# Side-chain replacements in a nanobody against a sugar nucleotide-binding protein

The target is a sugar nucleotide-binding protein from Bifidobacterium longum.

Target sequence: YTDIDEFDFSDPKAYEAYDWSLYGTIINAEELSADKCEIGENHARAWTINAQGPALLSRAAKDHHVTLVHASTDKVYGADSEAKAIAPESVYGQTKAAGDIAVANAPEHYILRRSESADSRNIVDTLFQLLDSHAEYGVYAVGD

Starting nanobody, numbered sequentially rather than by an antibody scheme: EVQLVESGGGLVQAGGSLRLSCVASGIGANIDAMAWYRQPPGNERDWVATIIGRFTNYADSVKGRFTVSRDNAKNTLYLQMNSLEPEDTATYYCWDFENVIWGQGTLVTVSS

Here is the predicted structure of the unmutated complex.
Amino acid sequence: YTDIDEFDFSDPKAYEAYDWSLYGTIINAEELSADKCEIGENHARAWTINAQGPALLSRAAKDHHVTLVHASTDKVYGADSEAKAIAPESVYGQTKAAGDIAVANAPEHYILRRSESADSRNIVDTLFQLLDSHAEYGVYAVGD
Amino acid sequence: EVQLVESGGGLVQAGGSLRLSCVASGIGANIDAMAWYRQPPGNERDWVATIIGRFTNYADSVKGRFTVSRDNAKNTLYLQMNSLEPEDTATYYCWDFENVIWGQGTLVTVSS
């Protein structure tokens, strides 16, 4: 697995120079945090990091036949989260929902929508369970 | 394959208005999750506005002046730009989050 914490999502040339054939699975956990997204001067950064970045990564994963694992949030759901309807109420939720829509364009993807109580161990455990079971690509809840 | 084609750009005096269009075509085309970006001459492409389902959001620099909307029957996304300023001069691109594709852009020049 490859962690992309040193990859510049905002630079299209970084995608062209990267040798995607060296990777089978990419794990994207990059985001602008929820509290920062709600600060007005950060809105453009929120759309760049949380939405455009995953979109560019999704295209690279599709073009190079790489499985994409994307860390997302249950904040993409509305107040009635049991309905599982995309209806975000915050800039964080809106930008993450846009990123999820873009990630779904990659044929081989897992979108892990975590609750606020979930930690990195929950994410890792869920990912290993999905990979071990050869789970269908798609959206999965992480946490309680 | 989905294609996005922007139009409606041109030269306009400061304080003027333009309406940009972005027509989506091809198998799988829809305009449910879309955004407008712009690239000023010699600069990076900047986020302008997003429309996803019923939600819209705008960059601070354009709030109150620009309005994004869509006509689903025509698969067309619009950007109504009012009270244009010289700093709004840029090539405007539409972006499709679902299909992960850019349009070719339409140039807007705002003169003093």

The target's site is mostly helical, with Trp47, Ile101 and several alanines among polar residues such as His43, Gln52 and Gln94. A loop adds Ile86 and Pro88. Every structure and outcome here is computed, with nothing measured in a lab.

## T50F+F55L+E98R

This candidate is worth a look because it greatly impairs predicted binding. Originally, binder Thr50 rests on target Trp47, Phe55 on target Ala87 and Pro88, and Glu98 on target Ile101. The variant cannot be placed reliably, so contacts cannot explain the loss.

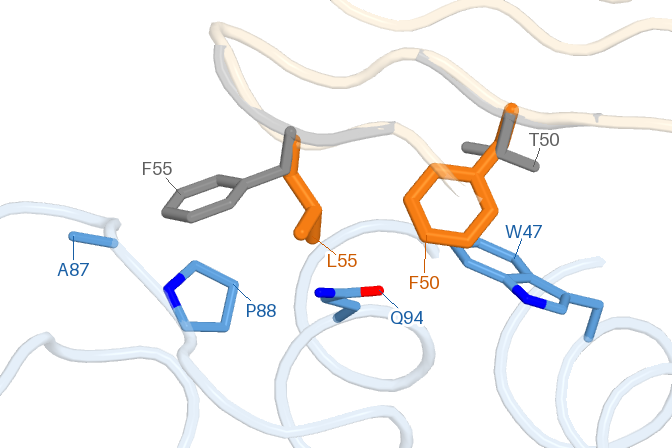
F55L and T50F overlaid on the earlier pose near target Trp47 and Pro88, with old side chains gray, new ones orange and target residues blue. These views use one predicted model apiece and draw its polar contacts as dashes; the text counts only contacts that most of the models share.

## N57R

The N57R variant shows reduced predicted binding. In CDR2, arginine keeps asparagine's hydrogen bond to target Gln94 and adds packing against that residue and Trp47. Its length or positive charge may cost more than the packing returns.

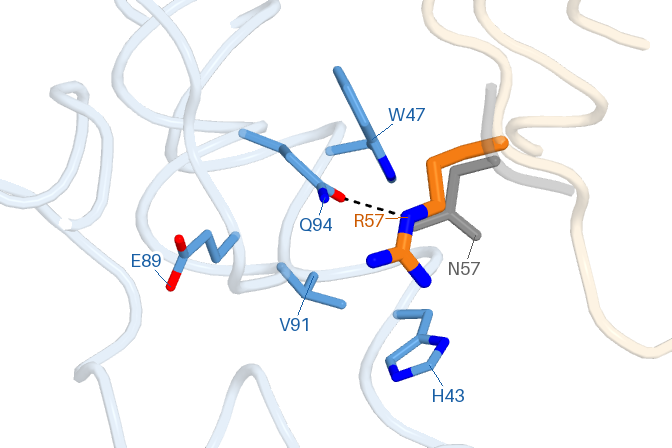
N57R beside target His43, Trp47 and Gln94.

## F97L

F97L is expected to make the binder much less potent. The CDR3 phenylalanine covers target Trp47, Ala51 and Ala98, whereas leucine reaches only Ala98. Binder Val100 also loses target Ala102 and Asn105, suggesting that the ring helps position its loop.

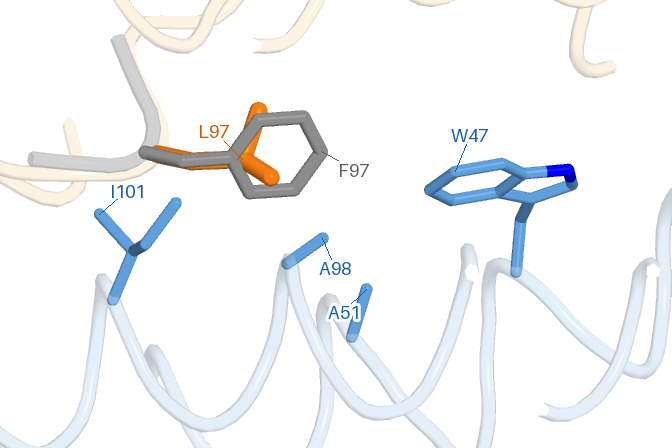
F97L among target Trp47, Ala51 and Ala98.

## G53L+F55S+E98V

Following these replacements, the modelled complex is more stable, and this candidate displaces the start as the best design so far. Binder Leu53 reaches target Ile86, a hydrophobic contact glycine lacked. Binder Ser55 meets target Gln94 instead of Ala87 and Pro88. Binder Val98 trades target Ile101 for packing and a backbone hydrogen bond with Asn105. No single replacement can be credited.

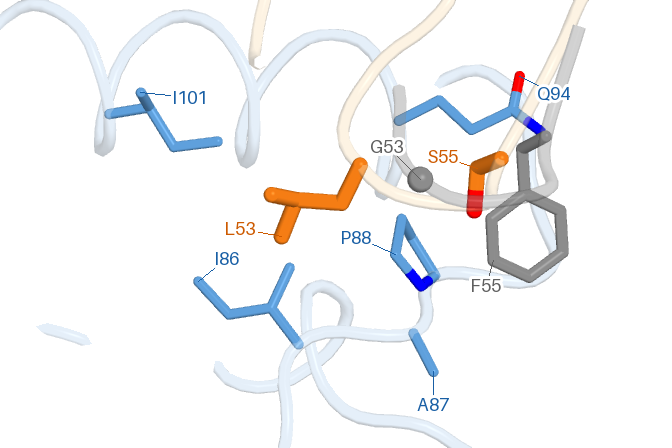
F55S and G53L near target Ile86, Pro88 and Gln94.

## T50K

T50K deserves attention because it sharply weakens predicted binding. Threonine sits against target Trp47, where a long, charged lysine may fit poorly, though no dependable pose emerges to check this. The binder keeps Thr50.

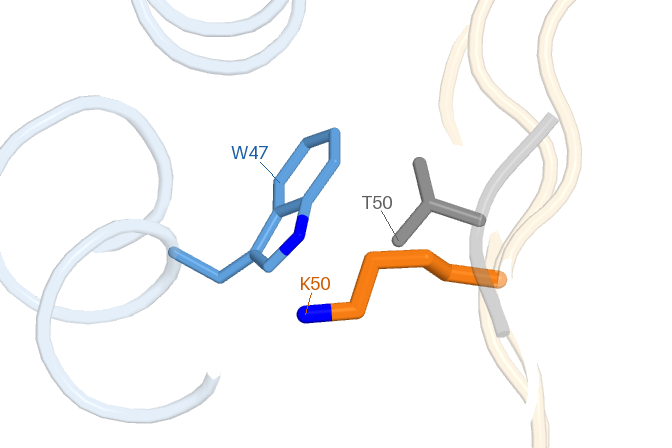
T50K with target Trp47.

## I52V

The I52V variant shows improved predicted binding and is carried forward. Valine, one carbon smaller, retains target Trp47 and Ala98 and adds Ala97, while binder Asn57 gains packing on target Trp47. The trim may let CDR2 settle closer to the helices.

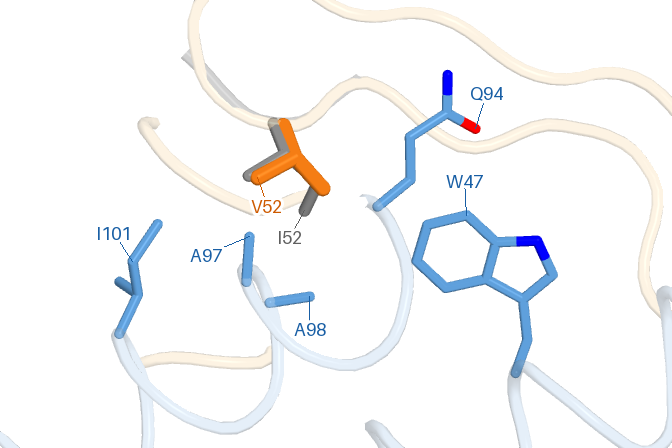
I52V facing target Trp47, Ala97 and Ala98.

## T56I+N57V+F97I

Together, these are predicted to leave the binder far less potent than the best design so far. Position 56 still only grazes target Gln94, and valine at 57 cannot keep the hydrogen bond to it. Binder Ile97 holds target Trp47 but exchanges Ala51 and Gln52 for Ala98. Either loss could matter.

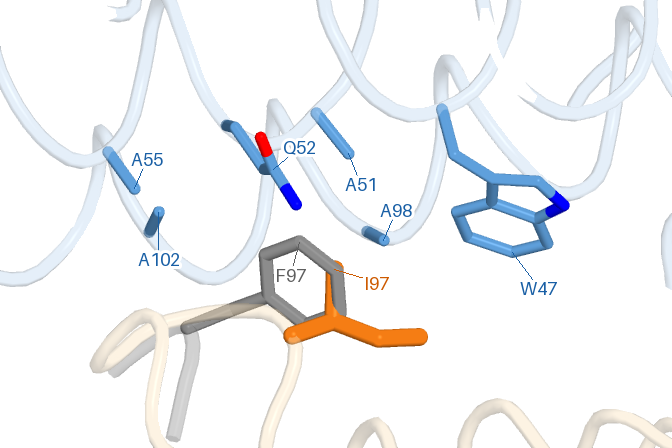
F97I near target Trp47, Gln52 and Ala98.

## F97W

Following F97W, the modelled complex is much less stable. Tryptophan keeps target Trp47, Ala51 and Gln52 and adds Ala98. However, binder Tyr37 loses its hydrogen bond to target Gln52, and binder Ser55 leaves target Gln94. The larger ring may disturb the surrounding fit.

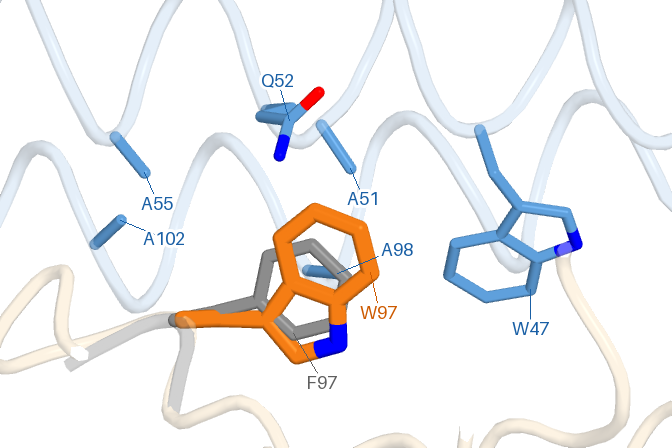
F97W against target Trp47, Ala51 and Gln52.

## N57D

N57D is worth a look because it improves predicted binding, and it joins the best design so far. Asparagine touches target Trp47 and hydrogen-bonds to Gln94. Aspartate instead packs against and hydrogen-bonds to both target His43 and Trp47. Its carboxylate plausibly suits their ring NH donors, outweighing the contact that binder Phe97 loses with target Trp47.

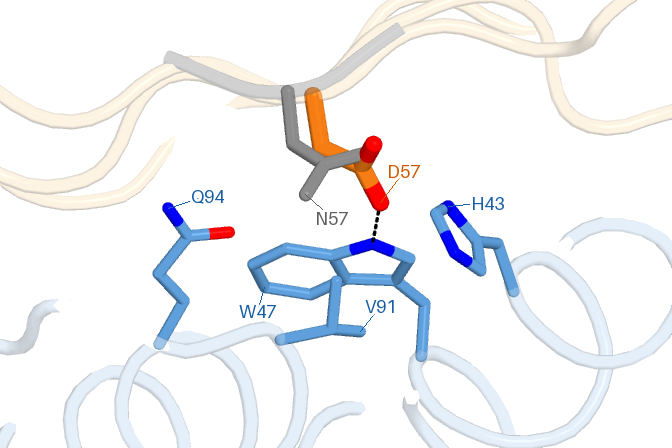
N57D among target His43, Trp47 and Gln94.

## T56D

The T56D variant shows essentially unchanged predicted binding and is not kept. Threonine's glancing contact with target Gln94 becomes a backbone hydrogen bond. Such a bond may gain little if it merely replaces one to water.

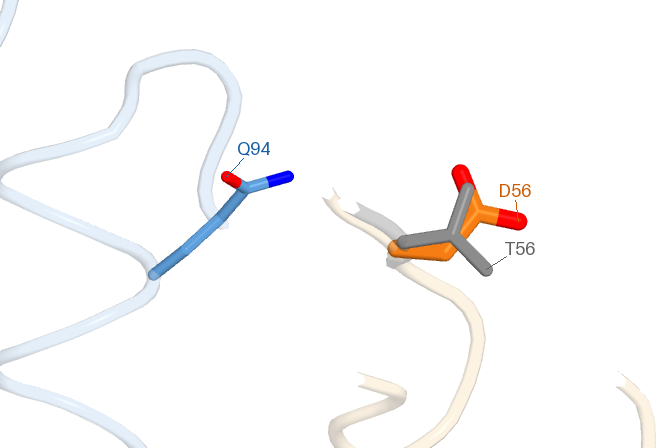
T56D beside target Gln94.

## T50K alongside Val52 and Asp57

In this newer background, T50K is expected to make the binder far less potent. Lysine touches target Trp47 as threonine does, but the binder's own Trp47 loses target His43 and Trp47, and binder Tyr37 loses its bond to target Gln52. Lysine appears to unsettle the framework's grip.

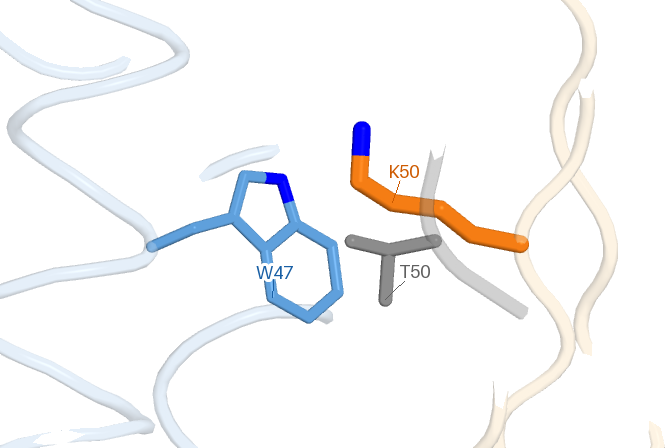
T50K next to target Trp47.

## Y58W

Following Y58W, the modelled complex is about equally stable, so tyrosine stays. Either ring only brushes target His43, probably leaving extra bulk little to do. Binder Thr56 gains a backbone hydrogen bond to target Gln94 without evident benefit.

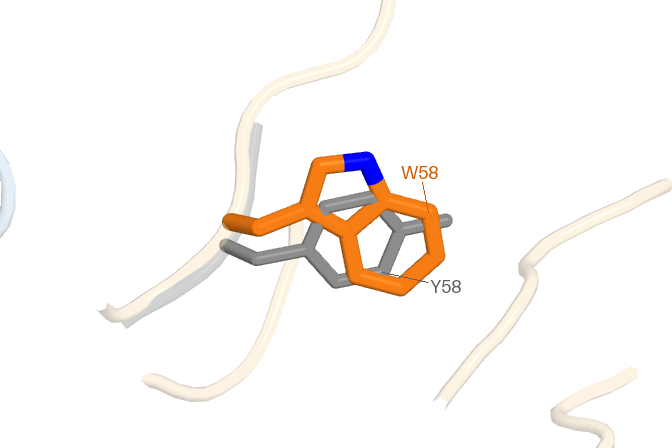
Y58W, with no target residue close enough to draw.

## D57E+Y58R+F97Y

This combination merits a look because it impairs predicted binding. Binder Glu57 still touches target Trp47 but loses aspartate's hydrogen bonds, and Arg58 loses the faint contact with target His43. Binder Tyr97 adds target Ala55 to Ala51 and Gln52. Glutamate may be too long despite its matching charge, though its effect is not isolated.

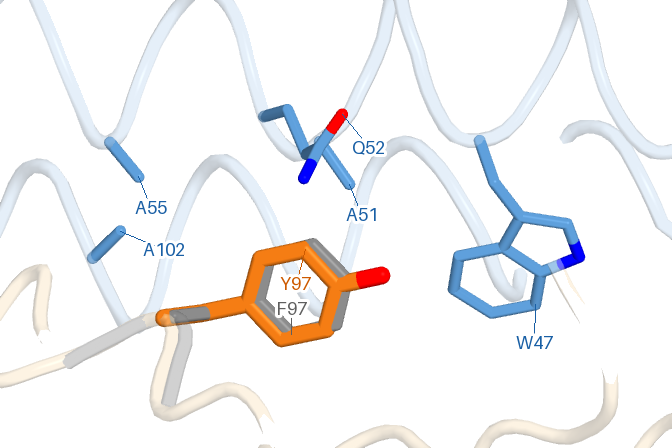
F97Y near target Ala51, Gln52 and Ala55.

## D57V

The D57V variant shows greatly reduced predicted binding. Valine lies against target Trp47 and Gln94, but its side chain cannot hydrogen-bond to His43 or Trp47. This lone replacement suggests that those bonds matter more than packing.

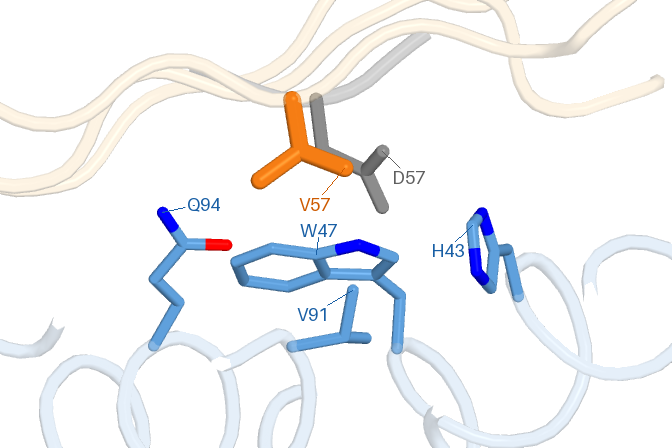
D57V beside target His43, Trp47 and Gln94.

## V52F+T56L+V100Y

These replacements are predicted to render the binder much less potent. Binder Phe52 adds target Ile101, while Leu56 has no lasting contact. Binder Tyr100 gives up target Leu56 but spreads farther, hydrogen-bonding to the target backbone at Ala102 and Ala106. Meanwhile, binder Leu53 loses target Ile86 and Ile101, and Val98 loses packing on target Asn105. The added bulk may displace more useful contacts.

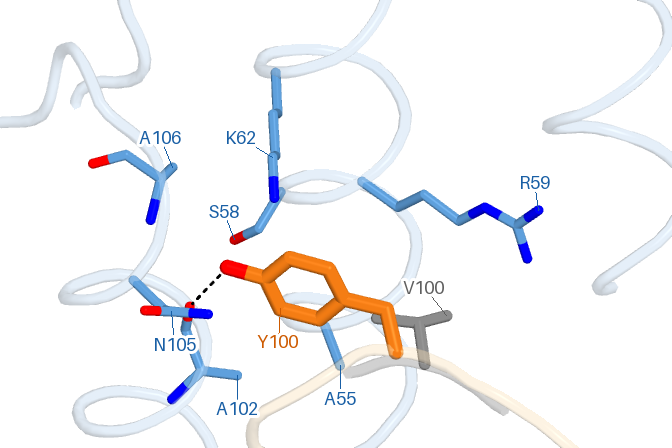
V100Y among target Arg59, Ala102 and Ala106.

## L53V+D57I+F97L

Following this trio, the modelled complex is far less stable. The shorter binder Val53 loses target Ile86 and scarcely reaches Ile101, and Ile57 forfeits aspartate's hydrogen bonds. Binder Leu97 spreads over target Trp47 and nearby alanines but leaves Gln52. Any of these could contribute.

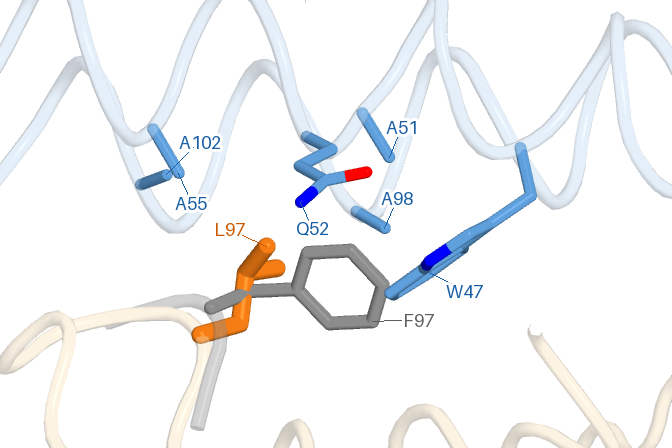
F97L near target Trp47, Ala55 and Ala102.

## D57F

D57F is instructive because it severely impairs predicted binding. Phenylalanine contacts target Trp47 and Gln94, as valine does, and likewise lacks the hydrogen bonds to His43 and Trp47. A larger nonpolar surface seems no substitute for them.

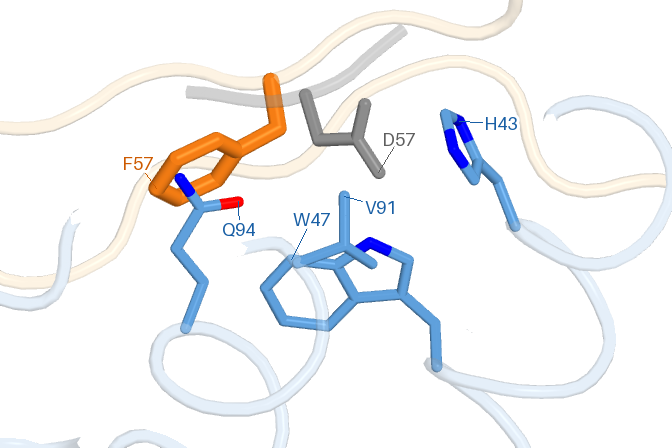
D57F with target His43, Trp47 and Gln94.

## T50I+D57G+W95Q

This variant shows much weaker predicted binding. Binder Ile50 retains target Trp47, but Gly57 hardly reaches it, and Gln95 loses tryptophan's contact with target Gln52. The whole binder shifts, making the causes hard to separate.

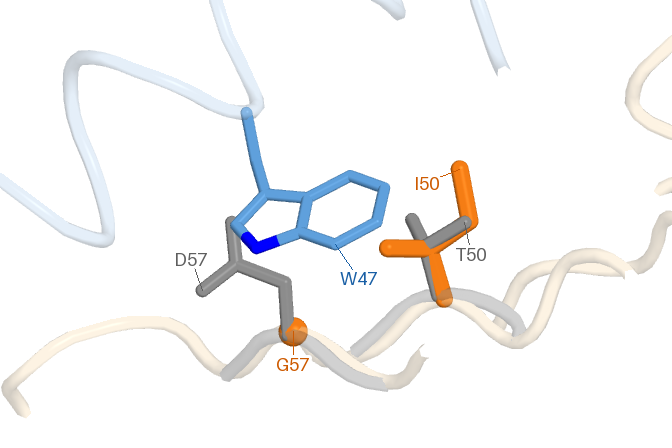
D57G and T50I near target Trp47, with the old binder overlaid on the new pose.

## What the target wants

The best design overall carries I52V+G53L+F55S+N57D+E98V. It is predicted to bind far better than the start, with a confidently modelled interface.

Final sequence: EVQLVESGGGLVQAGGSLRLSCVASGIGANIDAMAWYRQPPGNERDWVATIVLRSTDYADSVKGRFTVSRDNAKNTLYLQMNSLEPEDTATYYCWDFVNVIWGQGTLVTVSS

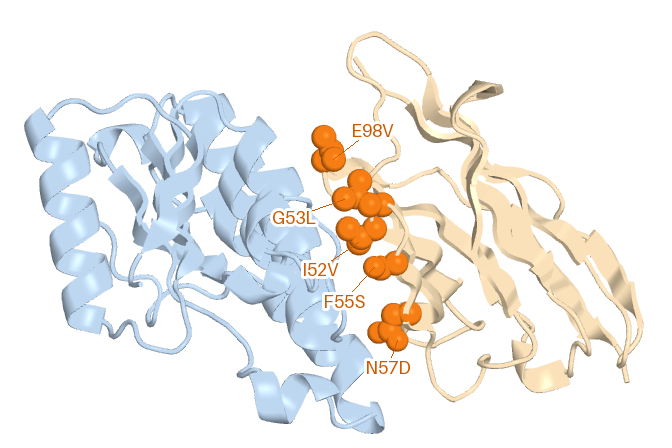
The final complex, with the target pale blue, the binder pale orange and side chains that differ from the start as orange spheres.

The predictions favor compact binder side chains around target Trp47: threonine at 50, valine at 52, and aspartate at 57 to hydrogen-bond with target His43 and Trp47. At 97 they favor phenylalanine, lying against target Ala51 and Gln52. Binder Leu53, Ser55 and Val98 are favored as a set.

The binder's aromatic Tyr37, Trp47 and Trp95 and its hydrophobic Val100 complete the interface, although none is tested alone. Positions 56 and 58 tolerate the single replacements tried, without gain.

The predictions argue against lysine at 50, arginine or nonpolar residues at 57, and leucine or tryptophan at 97. They also discourage bulk that wins new contacts while dislodging established ones.